The surface in question is helical, a mix of charged, polar and hydrophobic side chains on a DUF2383 domain-containing protein from Bacillota. The binder meant to cover it is a nanobody, whose framework carries three loops, CDR1, CDR2 and CDR3.

Target sequence: MAHTDTVELLRECDAGTKMAVASIAEVLDKVHDAKLKNLLTESKEQHEKLGNAAHSQLKTLGSNEKDPSRIAKSMSWMKTNWKLGMNDTDGTVADLMTDGCNMGVKSLNKYLNQYGGADNTAKGICKELIFAEDHLRMDLREYL

Starting nanobody: EVQLVESGGGLVQAGGSLRLSCVASGIDDDLFMSAWYRQPPGNERDWVATISKGRTEYADSVKGRFTVSRDNAKNTLYLQMNSLEPEDTATYYCWDFVRPIWGQGTLVTVSS

In silico complex, binder last:
């Protein structure tokens, strides 16, 4: 059993949830449509719960996330995209968040394949995170 | 304080059915992501099924025979076990990913 794969997959899941939470938090106060705001709020909560699950598993395995700059990178990416002249509308929020979801699904599937020796608990967290990203992407379609 | 309590285990003949329950207490929100595991006598704990808001997943050995579900109004996780086989004999545990915590387990014995 590859404890290394389990730890590495959990680290990527933990980092991914933190980036997602920060990205959603950055745009929530710019959202006008109540339904869209609720969708993003729910997604933020889901990512927080998955992040907590990943973090708790890492602590049990004697590991911690070592790159706290991932949250700062997510915040910078959001601010850079706003600076590129995107309109401050619900459509702009949906467009930006859709890009984030696509990037997340791609990265998480890559990690899931790369760390195929991870235990079922870690894989379960990763698969749930992929599902949450893909579900949010689908819910965002009507706002594009 | 959060607790998970399993129930519904017992002795059943091969081909029979049982429904296990796992009641969560002391939580202030809905169950989010939960699973069933089982530990056959003398063996390690094996994953059985996972359920989240919109996704279920099953171990190959139980696919088509077991169904995981939940009732958030009751904070209860269920495992419906059909077409039981002697190799399904185990102590069944529920698991909550968020807290995280295990239940105390409920014994299922499947006789020939």
């Amino acid at each position: 059993m590859a404890h290394t794969d389990t730890v590495e997959l959990l680290r990527e899941c933990d980092a991914g949830t933190k980036m997602a939470v920060a990205s959603i938090a950055e745009v929530l106060d710019k959202v006008h449509d109540a339904k869209l705001k609720n969708l993003l709020t729910e997604s933020k909560e889901q990512h927080e719960k998955l992040g907590n699950a990943a973090h708790s598993q890492l602590k049990t395995l004697g590991s911690n996330e070592k790159d706290p700059s991932r949250i700062a990178k997510s915040m910078s990416w959001m601010k850079t995209n706003w600076k590129l002249g995107m309109n401050d509308t619900d459509g702009t929020v949906a467009d930006l968040m859709t890009d984030g979801c696509n990037m997340g699904v791609k990265s998480l599937n890559k990690y899931l394949n790369q760390y195929g020796g991870a235990d079922n608990t870690a894989k379960g967290i990763c698969k749930e995170l992929i599902f949450a990203e893909d579900h949010l992407r689908m819910d965002l379609r009507e706002y594009l | 304080e959060v607790q998970l309590v399993e129930s519904g285990g017992g002795l059943v003949q091969a081909g029979g059915s049982l429904r296990l329950s796992c009641v969560a207490s002391g939580i202030d929100d809905d169950l989010f992501m939960s699973a069933w595991y089982r530990q056959p006598p003398g063996n390690e704990r094996d994953w059985v099924a996972t359920i989240s808001k919109g996704r279920t997943e099953y171990a190959d050995s139980v696919k088509g025979r077991f169904t995981v579900s939940r009732d958030n109004a009751k904070n209860t996780l269920y495992l419906q076990m059909n077409s039981l086989e002697p190799e399904d004999t185990a102590t069944y545990y529920c698991w909550d990913f968020v807290r995280p915590i295990w239940g105390q387990g409920t014994l299922v014995t499947v006789s020939s």

Every structure here is a computational prediction, and every outcome comes from scoring its interface, with nothing measured. Residues are numbered sequentially along each chain, without an antibody scheme. Swaps are always in the binder, and each mutant is built on the running best and compared with it.

The first mutant, Asp29→Asn/Arg55→Thr/Phe97→Leu, is inferior to the starting design by the score. It removes a charge from each of CDR1 and CDR2 and an aromatic ring from CDR3. Neither design can be placed reliably on the target, so contacts cannot explain the difference.

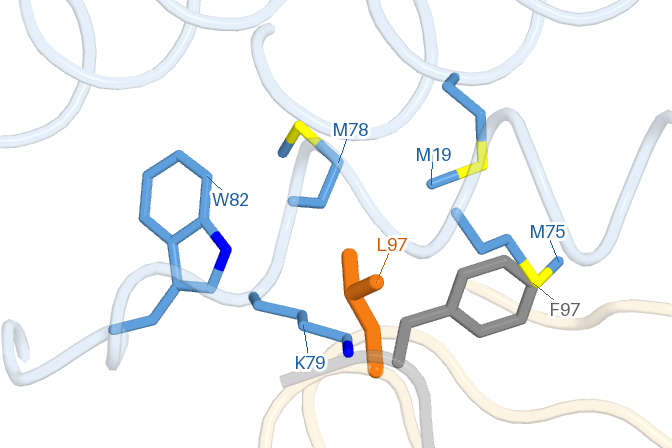
Phe97→Leu near target Met19, Met78 and Trp82, with the old binder laid onto the new pose, the old side chain gray, the new one orange and target residues blue. Only one of the repeated predictions is pictured each time, with dashes for its possible hydrogen bonds; a bond that most other predictions lack is treated as absent in the text.

Gly54→Asp is computed to be unfavorable. A flexible CDR2 glycine gives way to a short acid, and the binding mode remains uncertain.

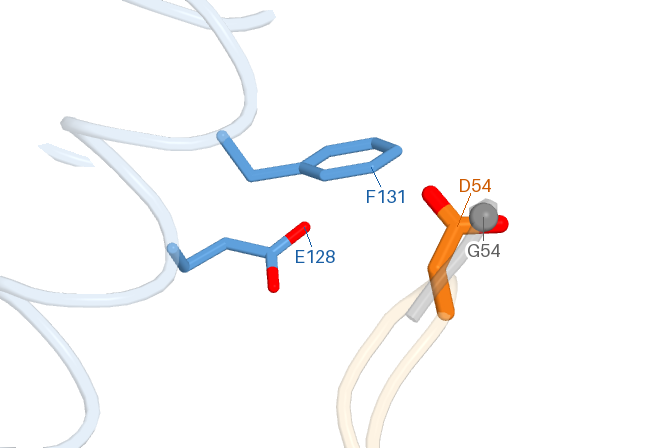
Gly54→Asp beside target Glu128 and Phe131.

Phe32→His/Met33→Leu/Lys53→Gln brings a predicted loss. CDR1 receives a more polar ring and a branched side chain, while CDR2 gives up a positive charge. Their effects cannot be separated, and there is no trustworthy interface to inspect.

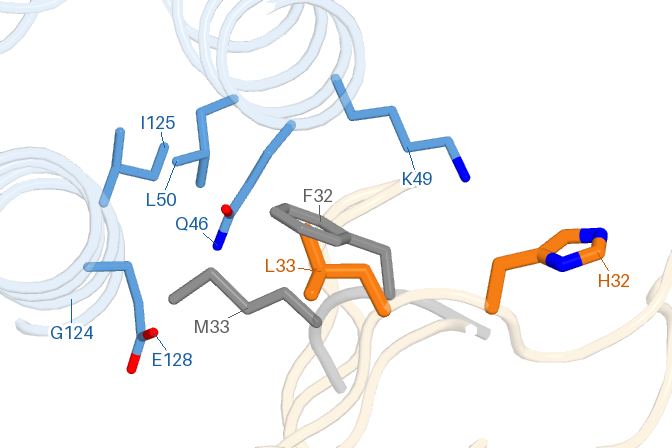
Phe32→His/Met33→Leu among target Gln46, Lys49, Leu50 and Ile125.

Gly54→Asn is expected to reduce affinity. The placement is again unresolved, but since the neutral amide loses ground as aspartate does, negative charge is probably not the whole problem at this position.

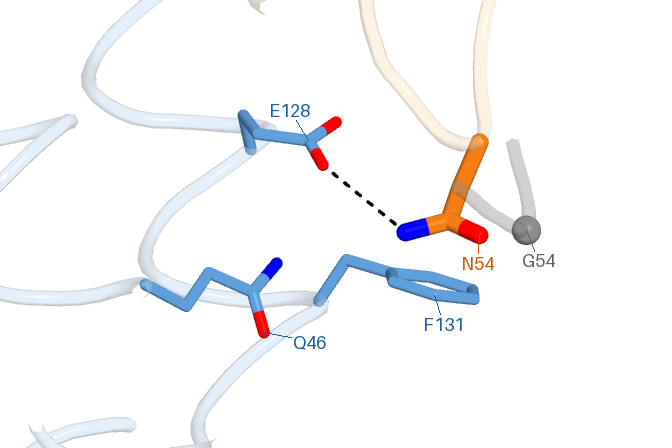
Gly54→Asn with target Gln46, Glu128 and Phe131.

Pro100→Ser is predicted to destabilize the complex. Serine should loosen the CDR3 backbone, though without a dependable pose the cause stays open.

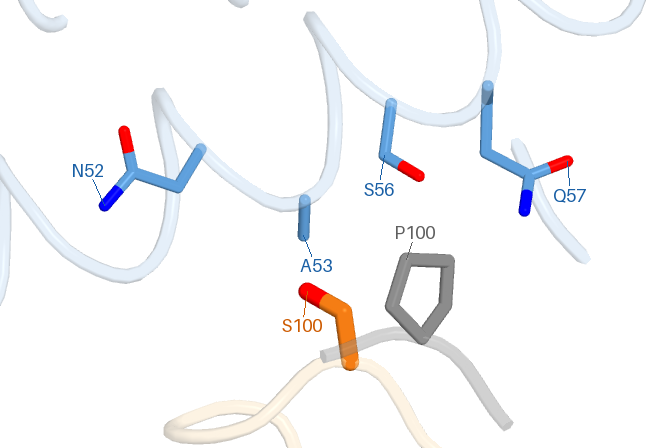
Pro100→Ser near target Asn52, Ala53, Ser56 and Gln57.

By the score, Ser52→Asn/Lys53→Ser/Phe97→Leu is inferior. It rearranges polar groups in CDR2 and shrinks a hydrophobic side chain in CDR3, yielding no reliable contacts. The starting design is still the running best.

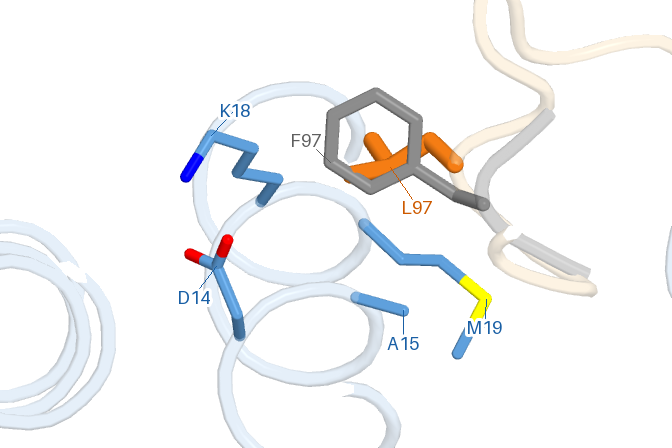
Phe97→Leu near target Asp14, Lys18 and Met19, with the old binder laid onto the new pose.

Gly54→Tyr brings a large predicted gain. The nanobody now takes a defined position, with Tyr54 of CDR2 resting against target Phe131 and His135. Glycine has no side chain to offer these rings, and aspartate and asparagine are short and polar. A broad aromatic face plausibly anchors the loop where they cannot. This mutant becomes the running best.

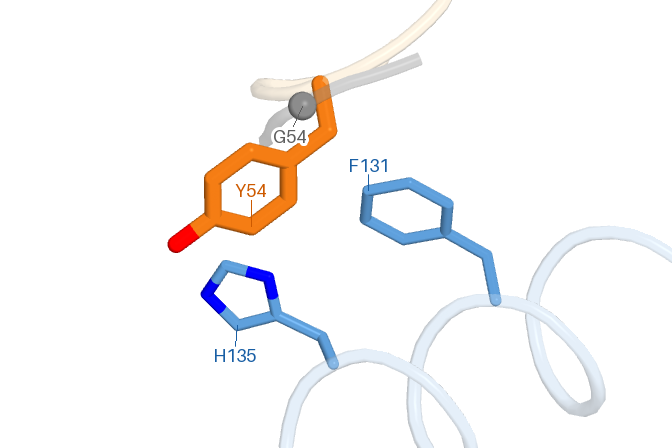
Gly54→Tyr beside target Phe131 and His135.

Asp28→Ser leaves the score essentially unchanged. Neither side chain keeps a steady contact with the target, which suggests that this CDR1 charge matters little to the interface. The swap is not carried forward.

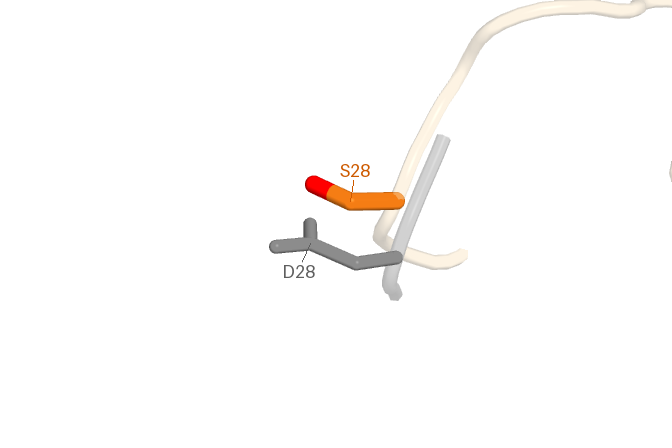
Asp28→Ser, with no target residue close enough to draw.

Phe32→Trp/Tyr54→Lys/Val98→Thr is computed to be strongly unfavorable. In the running best, Phe32 lies against target Gln46, Lys49 and Leu50, and the binder's Val98 also leans on that lysine. The mutant enlarges the first, makes the second polar and removes the Tyr54 ring, and its pose becomes uncertain. The missing ring is a natural suspect, but any of the swaps could contribute.

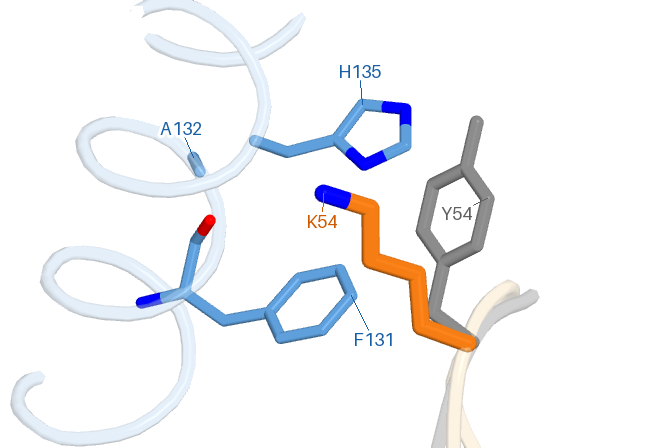
Tyr54→Lys near target Phe131, Ala132 and His135, with the mutant laid onto the earlier pose.

Tyr54→Asp/Val98→Ile/Pro100→Gly is expected to reduce affinity sharply. A small acid replaces the ring that meets target Phe131 and His135, while CDR3 changes where Val98 meets target Lys49 and Pro100 meets target Ser56. No reliable placement survives. This fits a need for the ring without isolating it.

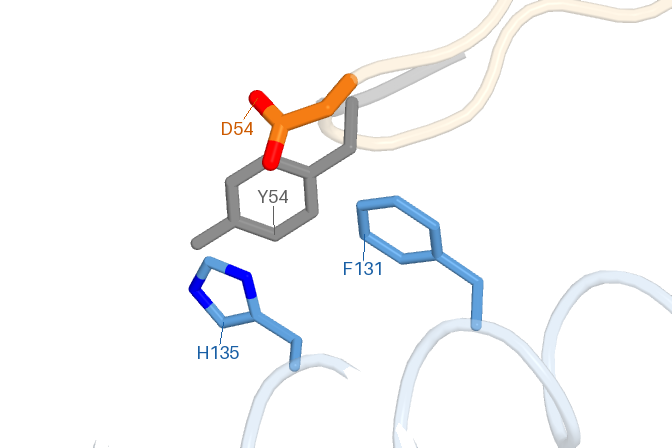
Tyr54→Asp near target Phe131 and His135, overlaid on the earlier pose.

A large predicted loss follows Ser52→Val. The serine, in CDR2, forms a hydrogen bond to target Glu128, whereas the valine mutant has no settled pose. Valine lacks a hydroxyl and would put a branched hydrocarbon beside a carboxylate, so lost bonding and crowding are both plausible causes.

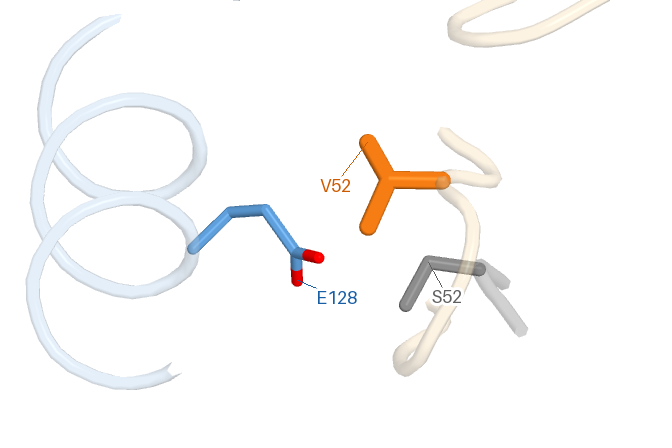
Ser52→Val beside target Glu128.

Arg55→Lys is predicted to destabilize the complex greatly. Arg55 forms a salt bridge with target Glu128, and with lysine the binding mode is no longer clear. Positive charge alone is apparently insufficient. Arginine's longer reach and flat guanidinium group, which can donate several hydrogen bonds, may be what this site needs.

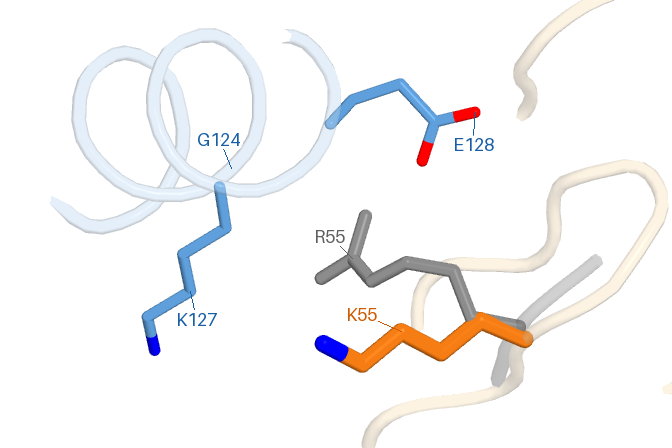
Arg55→Lys near target Gly124, Lys127 and Glu128, overlaid on the earlier pose.

Phe97→His is far inferior by the score. Phe97 in CDR3 packs against target Thr121 and Ile125, while histidine only grazes target Ala53 and Thr121. A smaller, more polar ring probably covers this largely nonpolar patch poorly and costs more to remove from water.

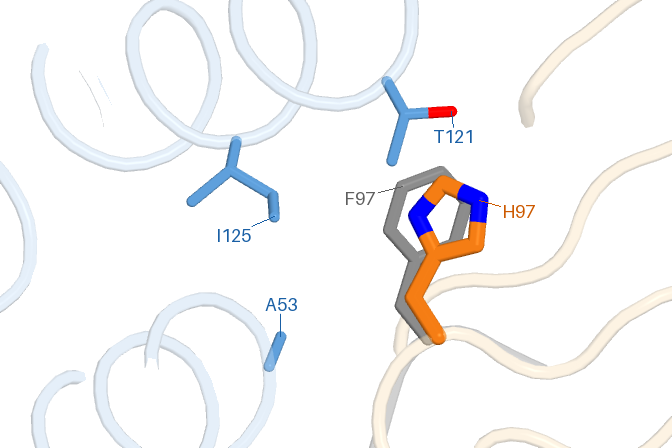
Phe97→His among target Ala53, Thr121 and Ile125.

Phe32→Lys is computed to be highly unfavorable. The CDR1 ring that covers target Gln46, Lys49 and Leu50 is gone, and so is confidence in the pose. Lysine offers less packing surface and would bring a positive charge near target Lys49, either of which could account for the result.

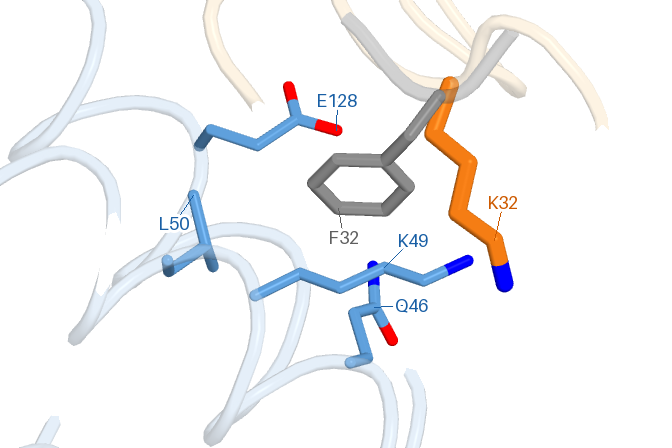
Phe32→Lys near target Gln46, Lys49 and Leu50, overlaid on the earlier pose.

Asp30→Ser/Glu57→Asp/Pro100→Gly is expected to enhance affinity substantially. Position 30 in CDR1 has no lasting target contact before or after. In CDR2, the salt bridge from Glu57 to target Lys127 gives way to a faint contact between the shorter Asp57 and target Gly124. In CDR3, Pro100 rests on target Ser56, which Gly100 merely brushes. These local changes do not explain the gain.

Elsewhere, the interface shifts. The binder's framework Trp47 gains packing against target Thr121, while its Ser52 gains packing and its Lys53 a backbone hydrogen bond, both with target Glu128. Binder Met33 loses contact with target Gly124 and Glu128, and binder Tyr37 loses its hydrogen bond to target Thr121. The nanobody may be settling into a better seat, although no single swap can take the credit. All three join Tyr54 in the running best.

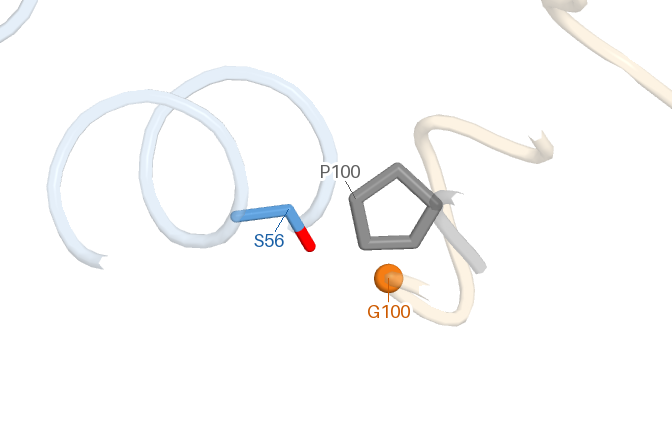
Pro100→Gly beside target Ser56.

With Thr50→Val comes a large predicted loss. Thr50 in CDR2 only skims target Thr121, yet trading its hydroxyl for a methyl leaves the pose unresolved. So light a contact explains little, and the hydroxyl may instead help hold the binder's own shape.

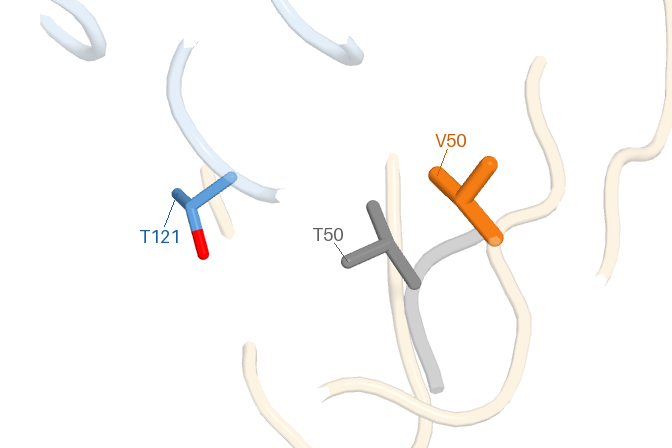
Thr50→Val beside target Thr121.

Tyr54→Arg is predicted to destabilize the complex severely. In the running best, Tyr54 lies against target Glu128, Phe131, Ala132 and His135 and shares a backbone hydrogen bond with that glutamate. The arginine mutant cannot be placed with confidence. Arginine is also large, so the advantage of tyrosine seems to lie in its uncharged aromatic surface more than its size.

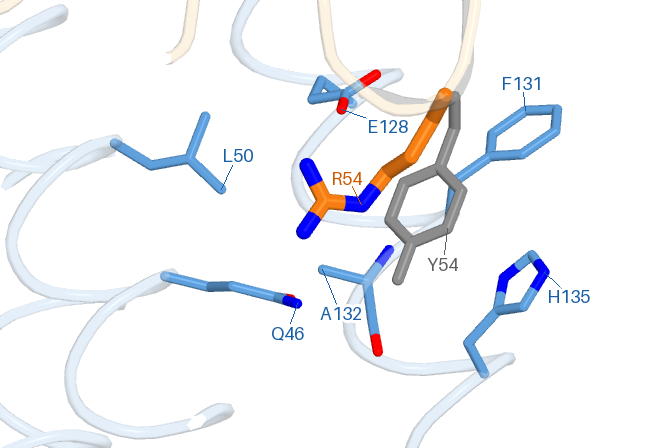
Tyr54→Arg near target Glu128, Phe131, Ala132 and His135, overlaid on the earlier pose.

By the score, Lys53→Asn/Tyr54→Asp/Phe97→Leu is far inferior. Beforehand, Lys53 and Tyr54 make backbone hydrogen bonds with target Glu128. Phe97 nestles among target Ala53, Gln57, Thr121 and Ile125, with a backbone hydrogen bond to target Ser56. Afterward there is no dependable pose, perhaps because two well-packed rings disappear together, though each swap's share is unknown.

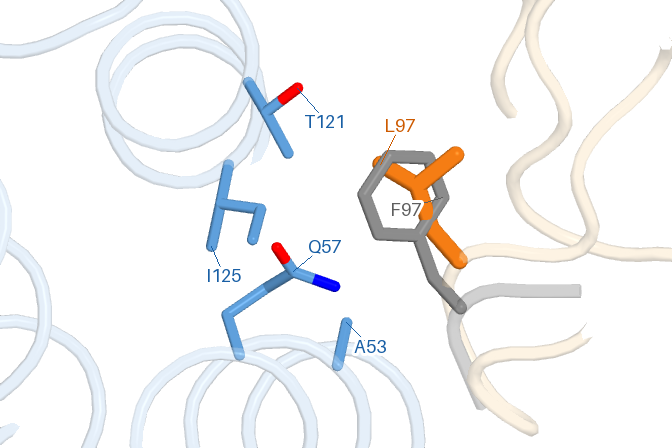
Phe97→Leu among target Ala53, Gln57, Thr121 and Ile125.

The overall best design carries Asp30→Ser/Gly54→Tyr/Glu57→Asp/Pro100→Gly. It is far superior to the start by the score, and its interface is predicted with confidence.

Final nanobody: EVQLVESGGGLVQAGGSLRLSCVASGIDDSLFMSAWYRQPPGNERDWVATISKYRTDYADSVKGRFTVSRDNAKNTLYLQMNSLEPEDTATYYCWDFVRGIWGQGTLVTVSS

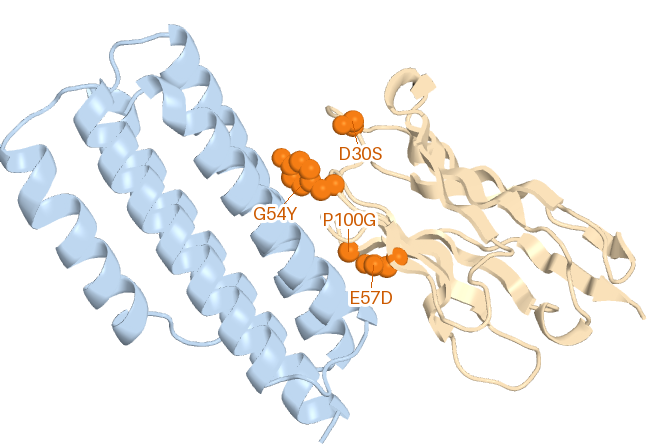
The whole final complex, with the target pale blue, the binder pale orange and side chains that differ from the start as orange spheres.

Against this target, the predictions favor three aromatic contacts. Binder Tyr54 covers target Phe131 and His135, binder Phe32 covers target Gln46, Lys49 and Leu50, and binder Phe97 spans the helical stretches bearing target Ala53 and Ile125. They also favor hydrogen bonds around target Glu128, through serine at binder position 52 and backbone bonds involving positions 53 and 54. In the binder, threonine is preferred to valine at 50, and arginine to lysine at 55, although the final model has Arg55 lying against target Phe131 and the like-charged Lys127.

Around this core, binder Asp29 forms a salt bridge with target Lys49, which binder Val98 also contacts. Binder Met33 meets target Ile125, binder Trp47 covers target Asn120 and Thr121, and binder Trp95 rests on target Thr60 while hydrogen-bonding to target Gln57. None of these supporting positions is tested alone, and the binder's Ser30, Asp57 and Gly100 are favored only as a set.

The predictions disfavor charged or small polar residues in place of the three rings, and valine in place of the CDR2 hydroxyl side chains at 50 and 52. Even swaps that preserve charge or rough shape, such as Arg55→Lys and Phe97→His, carry a large computed cost.